Researcher: Our antibody Fv covers a mostly helical surface, with neighbouring loops, on a MerR family transcriptional regulator from Bacteroidota. Numbering runs sequentially along the target, heavy chain (HC) and light chain (LC).

Target, possibly a single domain: MSNNFVHSSNKTTPSVPYKEVNEDHLKVYYPIGEVAEMLGVNVSLIRYWENEFDALKPVRNKKGNRFFTRNDLEYLRRIHQLVKVQGYTLDGAKKFLEESEQEWKRKQQLVQRLENIRAELQNLKRSLQL

Starting Fv: VH: EVQLVESGGDLVKPGGSLKLSCAASRFKSLLAYMSWVRQTPDKRLEWVATIELFNGDIYYPDSVKGRFTISRDNAKNTLYLQMSSLRSEDTAMYYCARTDLNLKTYWGQGTSVTVSS VL: DVVMTQTPLSLPVSLGDQASISCRSSQSLLLGGGNNNLHWYLQKPGQSPKVLMYKASDRASGVSDRFSGSGSGTDFTLKISRVEAEDLGVYFCSQNQNGRLTFGAGTKLELK

Here is the predicted structure of the unmutated complex.
Amino acid sequence: MSNNFVHSSNKTTPSVPYKEVNEDHLKVYYPIGEVAEMLGVNVSLIRYWENEFDALKPVRNKKGNRFFTRNDLEYLRRIHQLVKVQGYTLDGAKKFLEESEQEWKRKQQLVQRLENIRAELQNLKRSLQL
Amino acid sequence: EVQLVESGGDLVKPGGSLKLSCAASRFKSLLAYMSWVRQTPDKRLEWVATIELFNGDIYYPDSVKGRFTISRDNAKNTLYLQMSSLRSEDTAMYYCARTDLNLKTYWGQGTSVTVSS
Amino acid sequence: DVVMTQTPLSLPVSLGDQASISCRSSQSLLLGGGNNNLHWYLQKPGQSPKVLMYKASDRASGVSDRFSGSGSGTDFTLKISRVEAEDLGVYFCSQNQNGRLTFGAGTKLELK
């Protein structure tokens, strides 16, 4: 059930909702101070989360300053939602994020197996001329 | 400090169109939702549109879907609500609202829309 | 859709009284980490709504500690320990599901 990322950017075509993300207005990289302001947290908390979440790997310049991609911001937003909004412990948030990724992978594998079974049944039907 | 100031409310006839604007002094963070919420004459609050600023996802309730369009102009820090096919039940005070990552919602002062013959 | 039911709809008080307002949701507002997606707003006469409480029990900045919120899941309560004139107005409970908001009908706190 993954037609959203394959077929369209939105389930409906009301008023072209976010197809119009103006990428000219979006930065490629965000410095840690701006990220802290966007999340409403201290820079030290972002550094702490970087140490605790292996998937969070911001690039660094020659001076060692951290720069976060758009995907890093989405990952940080998910951490914030789990910990600050929903009330997960840090370990609970780590487990949740690991399990969510594994569940997505399992679903994709199951979908592929079901498609293979359907194709095999169609071939059998064709060979029996049903 | 973000201030939200709505404008564009007016008296219109049924079937008419109207475009509301919401000026922000600045968007404090792209990790927020901007919404339109209306207060009908019976003082009830009803959500009518939301845009997630970072990824641009847009949501409407069924009561306005297909008739209302939310949009924004990042350069002007302005949120819009284009309303069409207006009905008498759309009569309300329309508020612009910003919801931060902690789900706190901050409201503008409102602009009045009256749909009447 | 989540239906939010507030009681009472009108709450007459004298200054100095304790006040209690109830909000019930048709679906659990309990989030996976134990917090609740329930928020309170106060609309004073002639003004727009202003955030009072969020996540059921957290006070917004500048809100007096005379206000307290409690409850979990489907049943929530807002209490005011000593009502002052500045507390009069309409209280709304709300939930926010990914920018999709629903509101209770409001409770008007007014002088007897």

Modeller: All structures and outcomes here are computed, not measured. Initially, HC L31 and L101 lie against target L39, while LC CDR-L1 hydrogen-bonds to the backbone of target V85 and Q86.

Researcher: What happens with LC G32S and G34D together, in CDR-L1?

Modeller: They are predicted to impair binding severely. LC G32 only grazes target Q86 and Y88, while LC G34 bonds to Q86 backbone to backbone. The candidate has no reliable placement on the target. The loop may need glycine's flexibility, but either swap could be responsible.

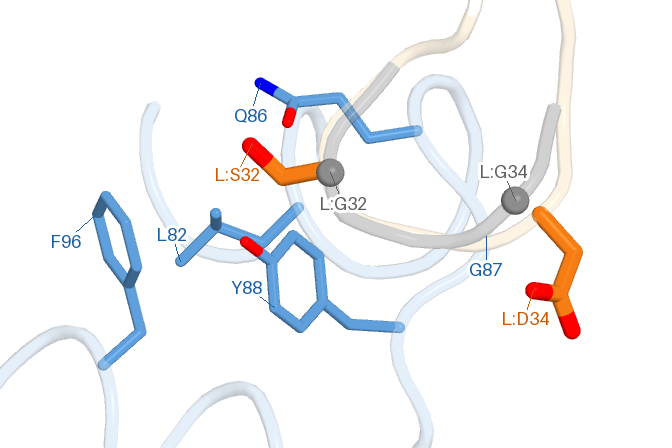
LC G32S and G34D overlaid on the earlier pose near target Q86, G87 and Y88, with old side chains gray, new ones orange and target residues blue. Throughout, dashed lines are the polar contacts of just the one model drawn; some don't hold up in repeat predictions, and the text doesn't count them.

Researcher: And LC G32I alone?

Modeller: This too is predicted to impair binding severely, leaving no dependable pose. Since the glycine makes so little contact, I infer that it matters for loop shape, or that there is no room for a branched side chain beside target Q86 and Y88.

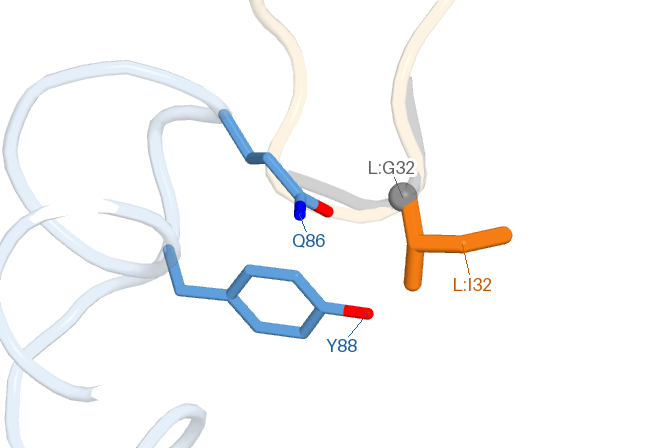
LC G32I overlaid on the earlier pose beside target Q86 and Y88.

Researcher: What about HC F54E in CDR-H2?

Modeller: The swap is predicted to impair binding greatly. HC F54 rests against target R70, L73 and E74, its backbone bonding to R70; with glutamate, the complex cannot be placed with confidence. Putting a negative charge beside hydrophobic L73 and acidic E74 is plausibly costly.

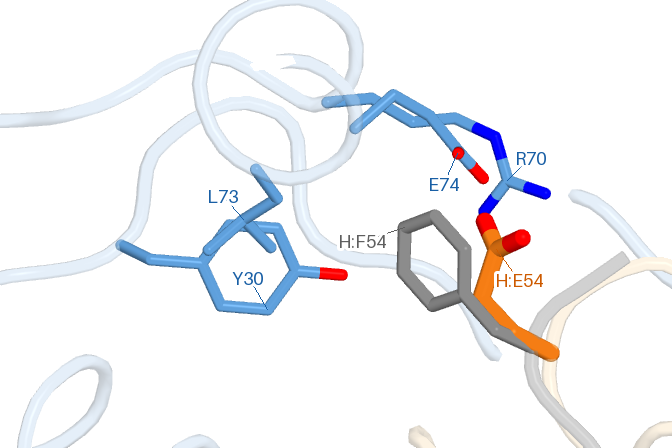
HC F54E overlaid on the earlier pose near target R70, L73 and E74.

Researcher: How does the neighbouring HC N55T fare?

Modeller: Predicted binding is essentially unchanged. Asparagine brushes target R70, whereas threonine's backbone bonds to target K19. Contacts appear at target H25 and L26, but backbone bonds from HC F54 to R70 and HC L101 to Q81 disappear, so gains may offset losses. The starting design remains the incumbent.

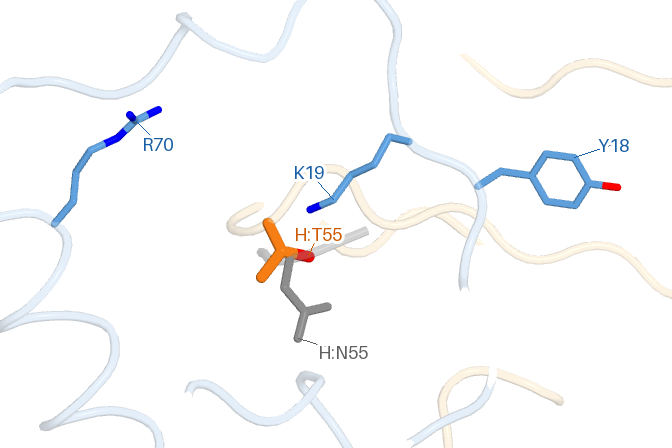
HC N55T with target Y18, K19 and R70.

Researcher: What does HC F54L do?

Modeller: It is predicted to improve binding and becomes the incumbent. Leucine gives up the contacts with target R70, keeps L73 and E74, and reaches R77. HC L30 also meets target L26 and Y30, and HC E52 meets R77. A smaller hydrophobic side chain may let neighbouring residues settle closer.

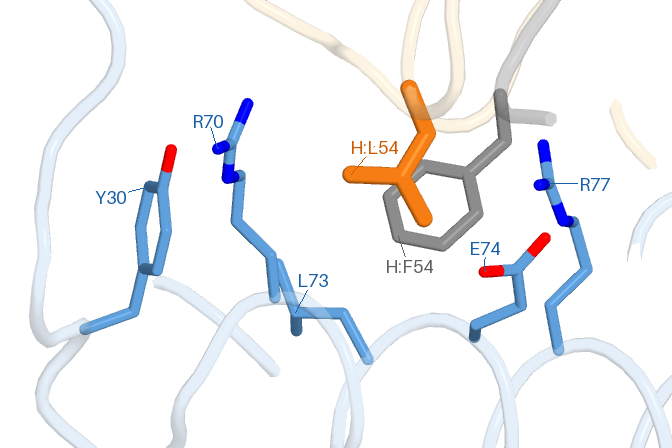
HC F54L with target R70, L73, E74 and R77.

Researcher: And HC I58L, further along that loop?

Modeller: Binding is predicted to stay about level, so the incumbent stands. Isoleucine touches target Y18 and E20 and shares a backbone bond with Y18. Leucine keeps only the nonpolar contact with Y18, and HC D57 leaves target P17. These contacts near the target's N terminus seem to matter little.

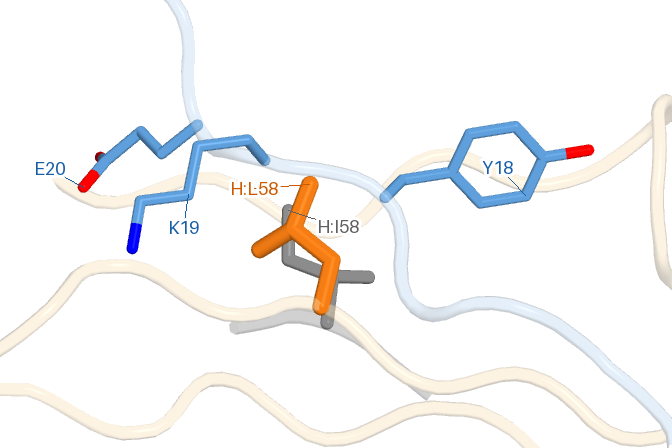
HC I58L with target Y18, K19 and E20.

Researcher: What about HC L30I in CDR-H1 with HC L101I in CDR-H3?

Modeller: Together they are predicted to improve binding, and both carry forward. HC I30 keeps target L26 and Y30 and adds L73. HC I101, like leucine, nestles against target L39, R77 and H80, with a backbone bond to Q81. HC Y59 also meets target F5, and framework HC N74 meets L26. Branching nearer the backbone may suit these hydrophobic patches, but neither swap earns the credit alone.

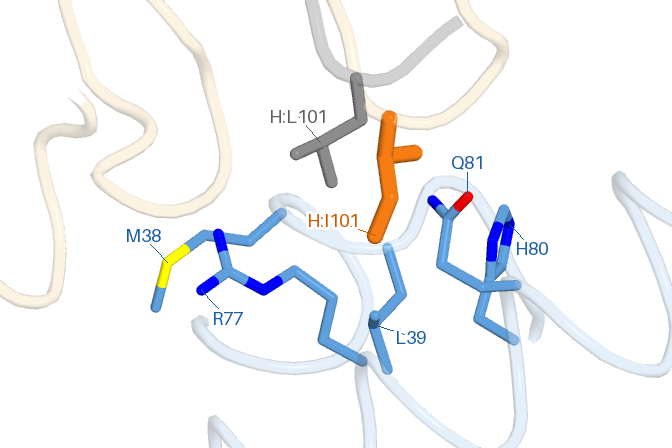
HC L101I with target L39, R77, H80 and Q81.

Researcher: How do HC G56D and Y59N in CDR-H2 compare?

Modeller: The pair is predicted to impair binding and is dropped. Neither glycine nor aspartate at HC 56 holds a steady contact. HC Y59 bonds to target N3 and touches F5, and asparagine does neither. The pose moves, separating HC I30 from target Y30, HC L54 from L73 and HC N74 from L26. Losing either the aromatic ring or the flexible glycine could be the cause.

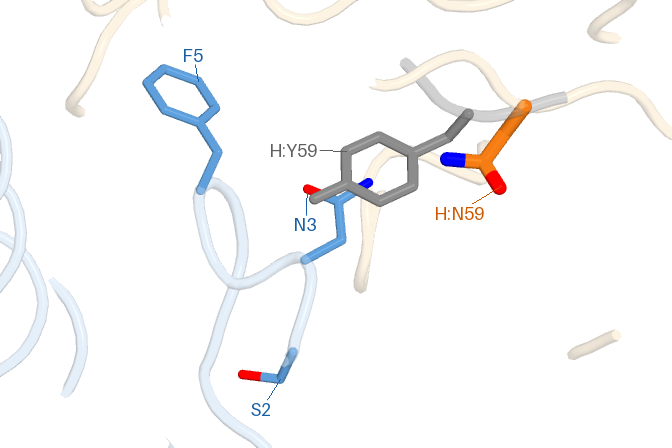
HC Y59N with target S2, N3 and F5.

Researcher: Suppose HC I101L accompanies LC Q97L in CDR-L3?

Modeller: That candidate is predicted to impair binding, so the incumbent stays. HC L101 keeps the same partners as isoleucine, and LC L97 touches target H7 where glutamine had no lasting contact. The contacts do not explain the decline, and the two effects cannot be separated.

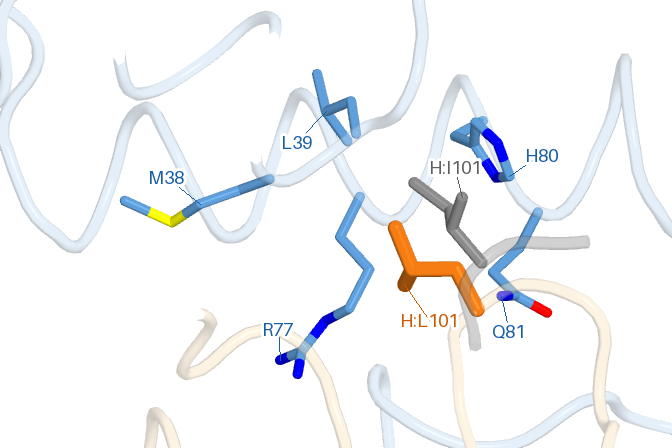
HC I101L with target L39, R77, H80 and Q81.

Researcher: What about HC S29T in CDR-H1?

Modeller: No appreciable change in binding is predicted, and serine stays. It touches target M38, whereas threonine has no steady partner, and HC N74 loses target L26. Apparently these contacts are dispensable here.

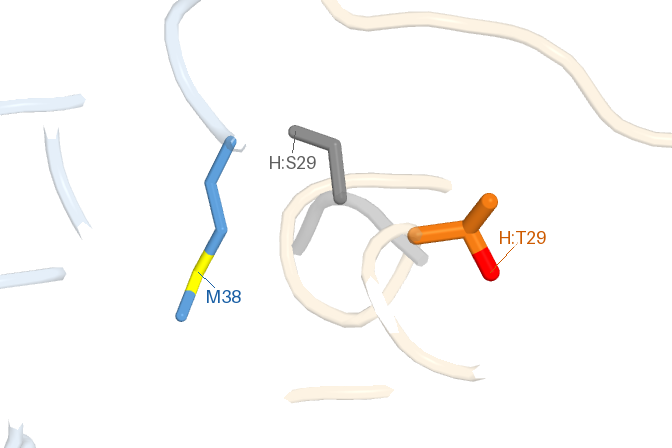
HC S29T beside target M38.

Researcher: And HC E52D in CDR-H2?

Modeller: Shortening this acid is predicted to improve binding, giving a new incumbent. Glutamate forms a salt bridge with target R77 but sits near the negative target E74. Aspartate keeps the bridge without that close approach, probably easing repulsion. The pose also shifts, and HC Y59 leaves target F5.

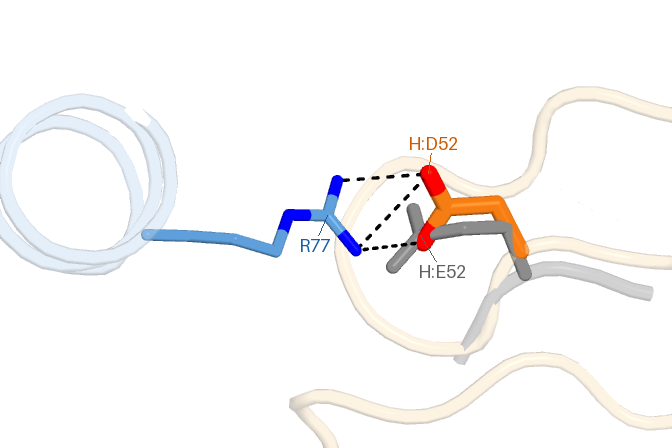
HC E52D with target R77.

Researcher: How does HC N55Y fare?

Modeller: Tyrosine is predicted to impair binding and is not kept. In the incumbent, HC N55 hydrogen-bonds to target E74. Tyrosine instead leans against E74 and bonds to target N71, while HC L31 gains target L73 and R77. The added contacts do not account for the loss; perhaps the ring is too bulky here.

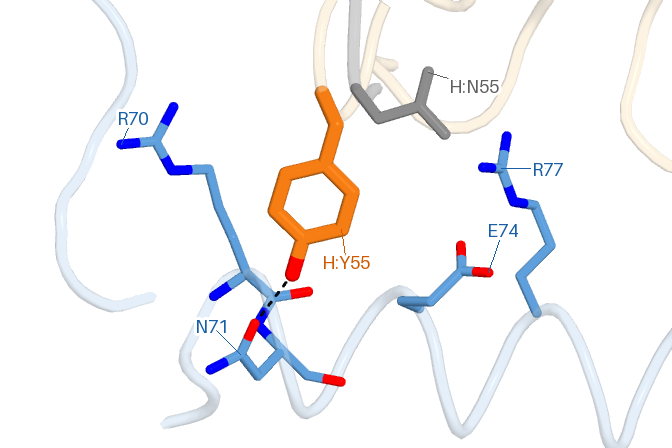
HC N55Y with target R70, N71, E74 and R77.

Researcher: What does HC L31F do in CDR-H1?

Modeller: It leaves predicted binding much the same, so leucine stays. Both touch target M38 and L39, and the ring extends to V35, L73 and R77. HC S29 and I30 gain contacts with M38, while HC L54 loses target R70. This patch seems to accept a larger hydrophobic group without rewarding it.

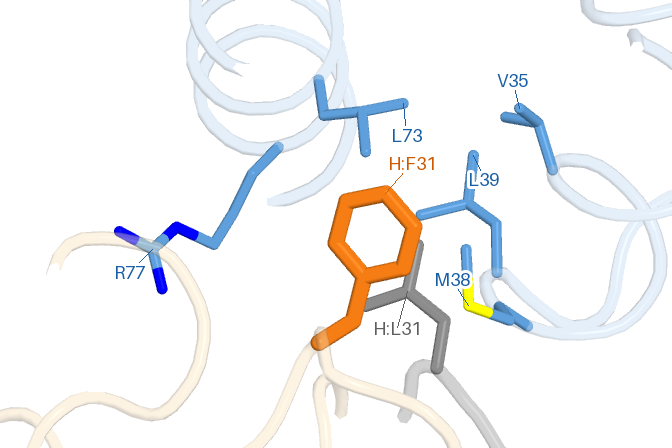
HC L31F with target V35, M38, L39, L73 and R77.

Researcher: And HC N55K?

Modeller: Its predicted effect on binding is negligible, and the incumbent holds. Lysine trades the hydrogen bond to target E74 for close contact, with no salt bridge despite their opposite charges. Its backbone bonds to target K19, and HC L31 gains target L73 and R77. The E74 bond therefore looks replaceable, and losing it is unlikely to explain the tyrosine result alone.

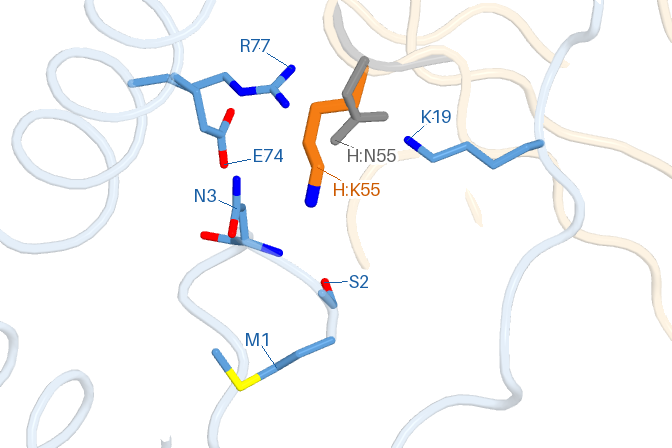
HC N55K near target K19, E74 and R77, with the old binder overlaid on the new pose.

Researcher: What if HC L54F restores the original ring?

Modeller: The reversal is predicted to impair binding, so leucine remains. Both residues now touch target R70, L73, E74 and R77. HC L31 gains R77, while HC N74 loses target L26. Leucine is favored in both backgrounds, which suggests that shape matters beyond which residues are touched.

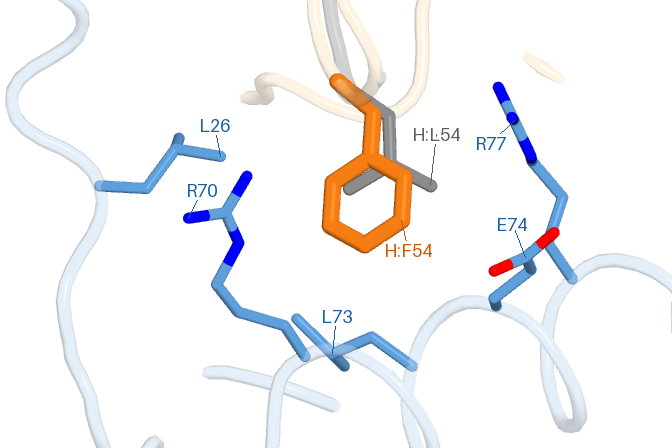
HC L54F near target R70, L73, E74 and R77, with the old binder overlaid on the new pose.

Researcher: How about HC N102E in CDR-H3?

Modeller: Predicted binding hardly moves, and asparagine stays. Either residue only skims target H80 and V85, so the new charge probably has little to engage.

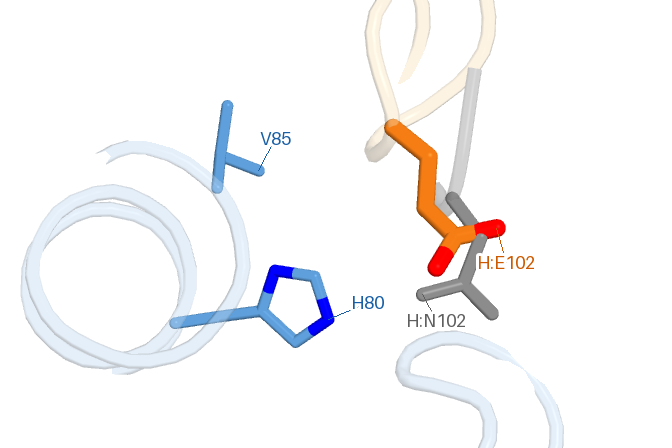
HC N102E with target H80 and V85.

Researcher: Which design comes out best overall?

Modeller: The incumbent carrying HC L30I, E52D, F54L and L101I, with the LC unchanged. Together these swaps are predicted to improve binding greatly over the start, and the modelled interface is confident.

Final Fv: VH: EVQLVESGGDLVKPGGSLKLSCAASRFKSILAYMSWVRQTPDKRLEWVATIDLLNGDIYYPDSVKGRFTISRDNAKNTLYLQMSSLRSEDTAMYYCARTDINLKTYWGQGTSVTVSS VL: DVVMTQTPLSLPVSLGDQASISCRSSQSLLLGGGNNNLHWYLQKPGQSPKVLMYKASDRASGVSDRFSGSGSGTDFTLKISRVEAEDLGVYFCSQNQNGRLTFGAGTKLELK

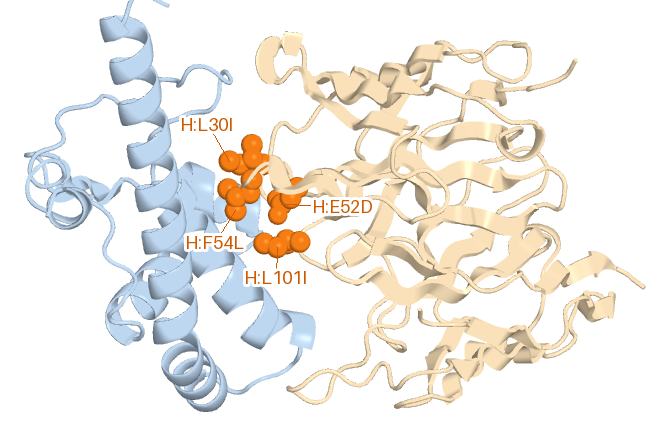
The final complex, with the target pale blue, the binder pale orange and side chains that differ from the start as orange spheres.

Researcher: So what does this target want from a binder?

Modeller: The predictions favor medium-sized aliphatic side chains on its helical face: HC I30 against target Y30 and L73, HC L31 against M38 and L39, HC L54 against the stretch from R70 to R77, and HC I101 against L39, R77 and H80. They also favor a short acid at HC 52, pairing with target R77 while avoiding E74.

At the other end, HC L103 covers target V85, while LC G33, G34, N35 and K55 hydrogen-bond to the target backbone from K84 to Q86. The predictions support keeping that glycine-rich CDR-L1 intact, particularly LC G32. They disfavor glutamate or phenylalanine at HC 54, tyrosine at HC 55 and the combination of HC G56D and Y59N. Extra contacts alone are no assurance of better predicted binding; shape and charge placement appear to count for more.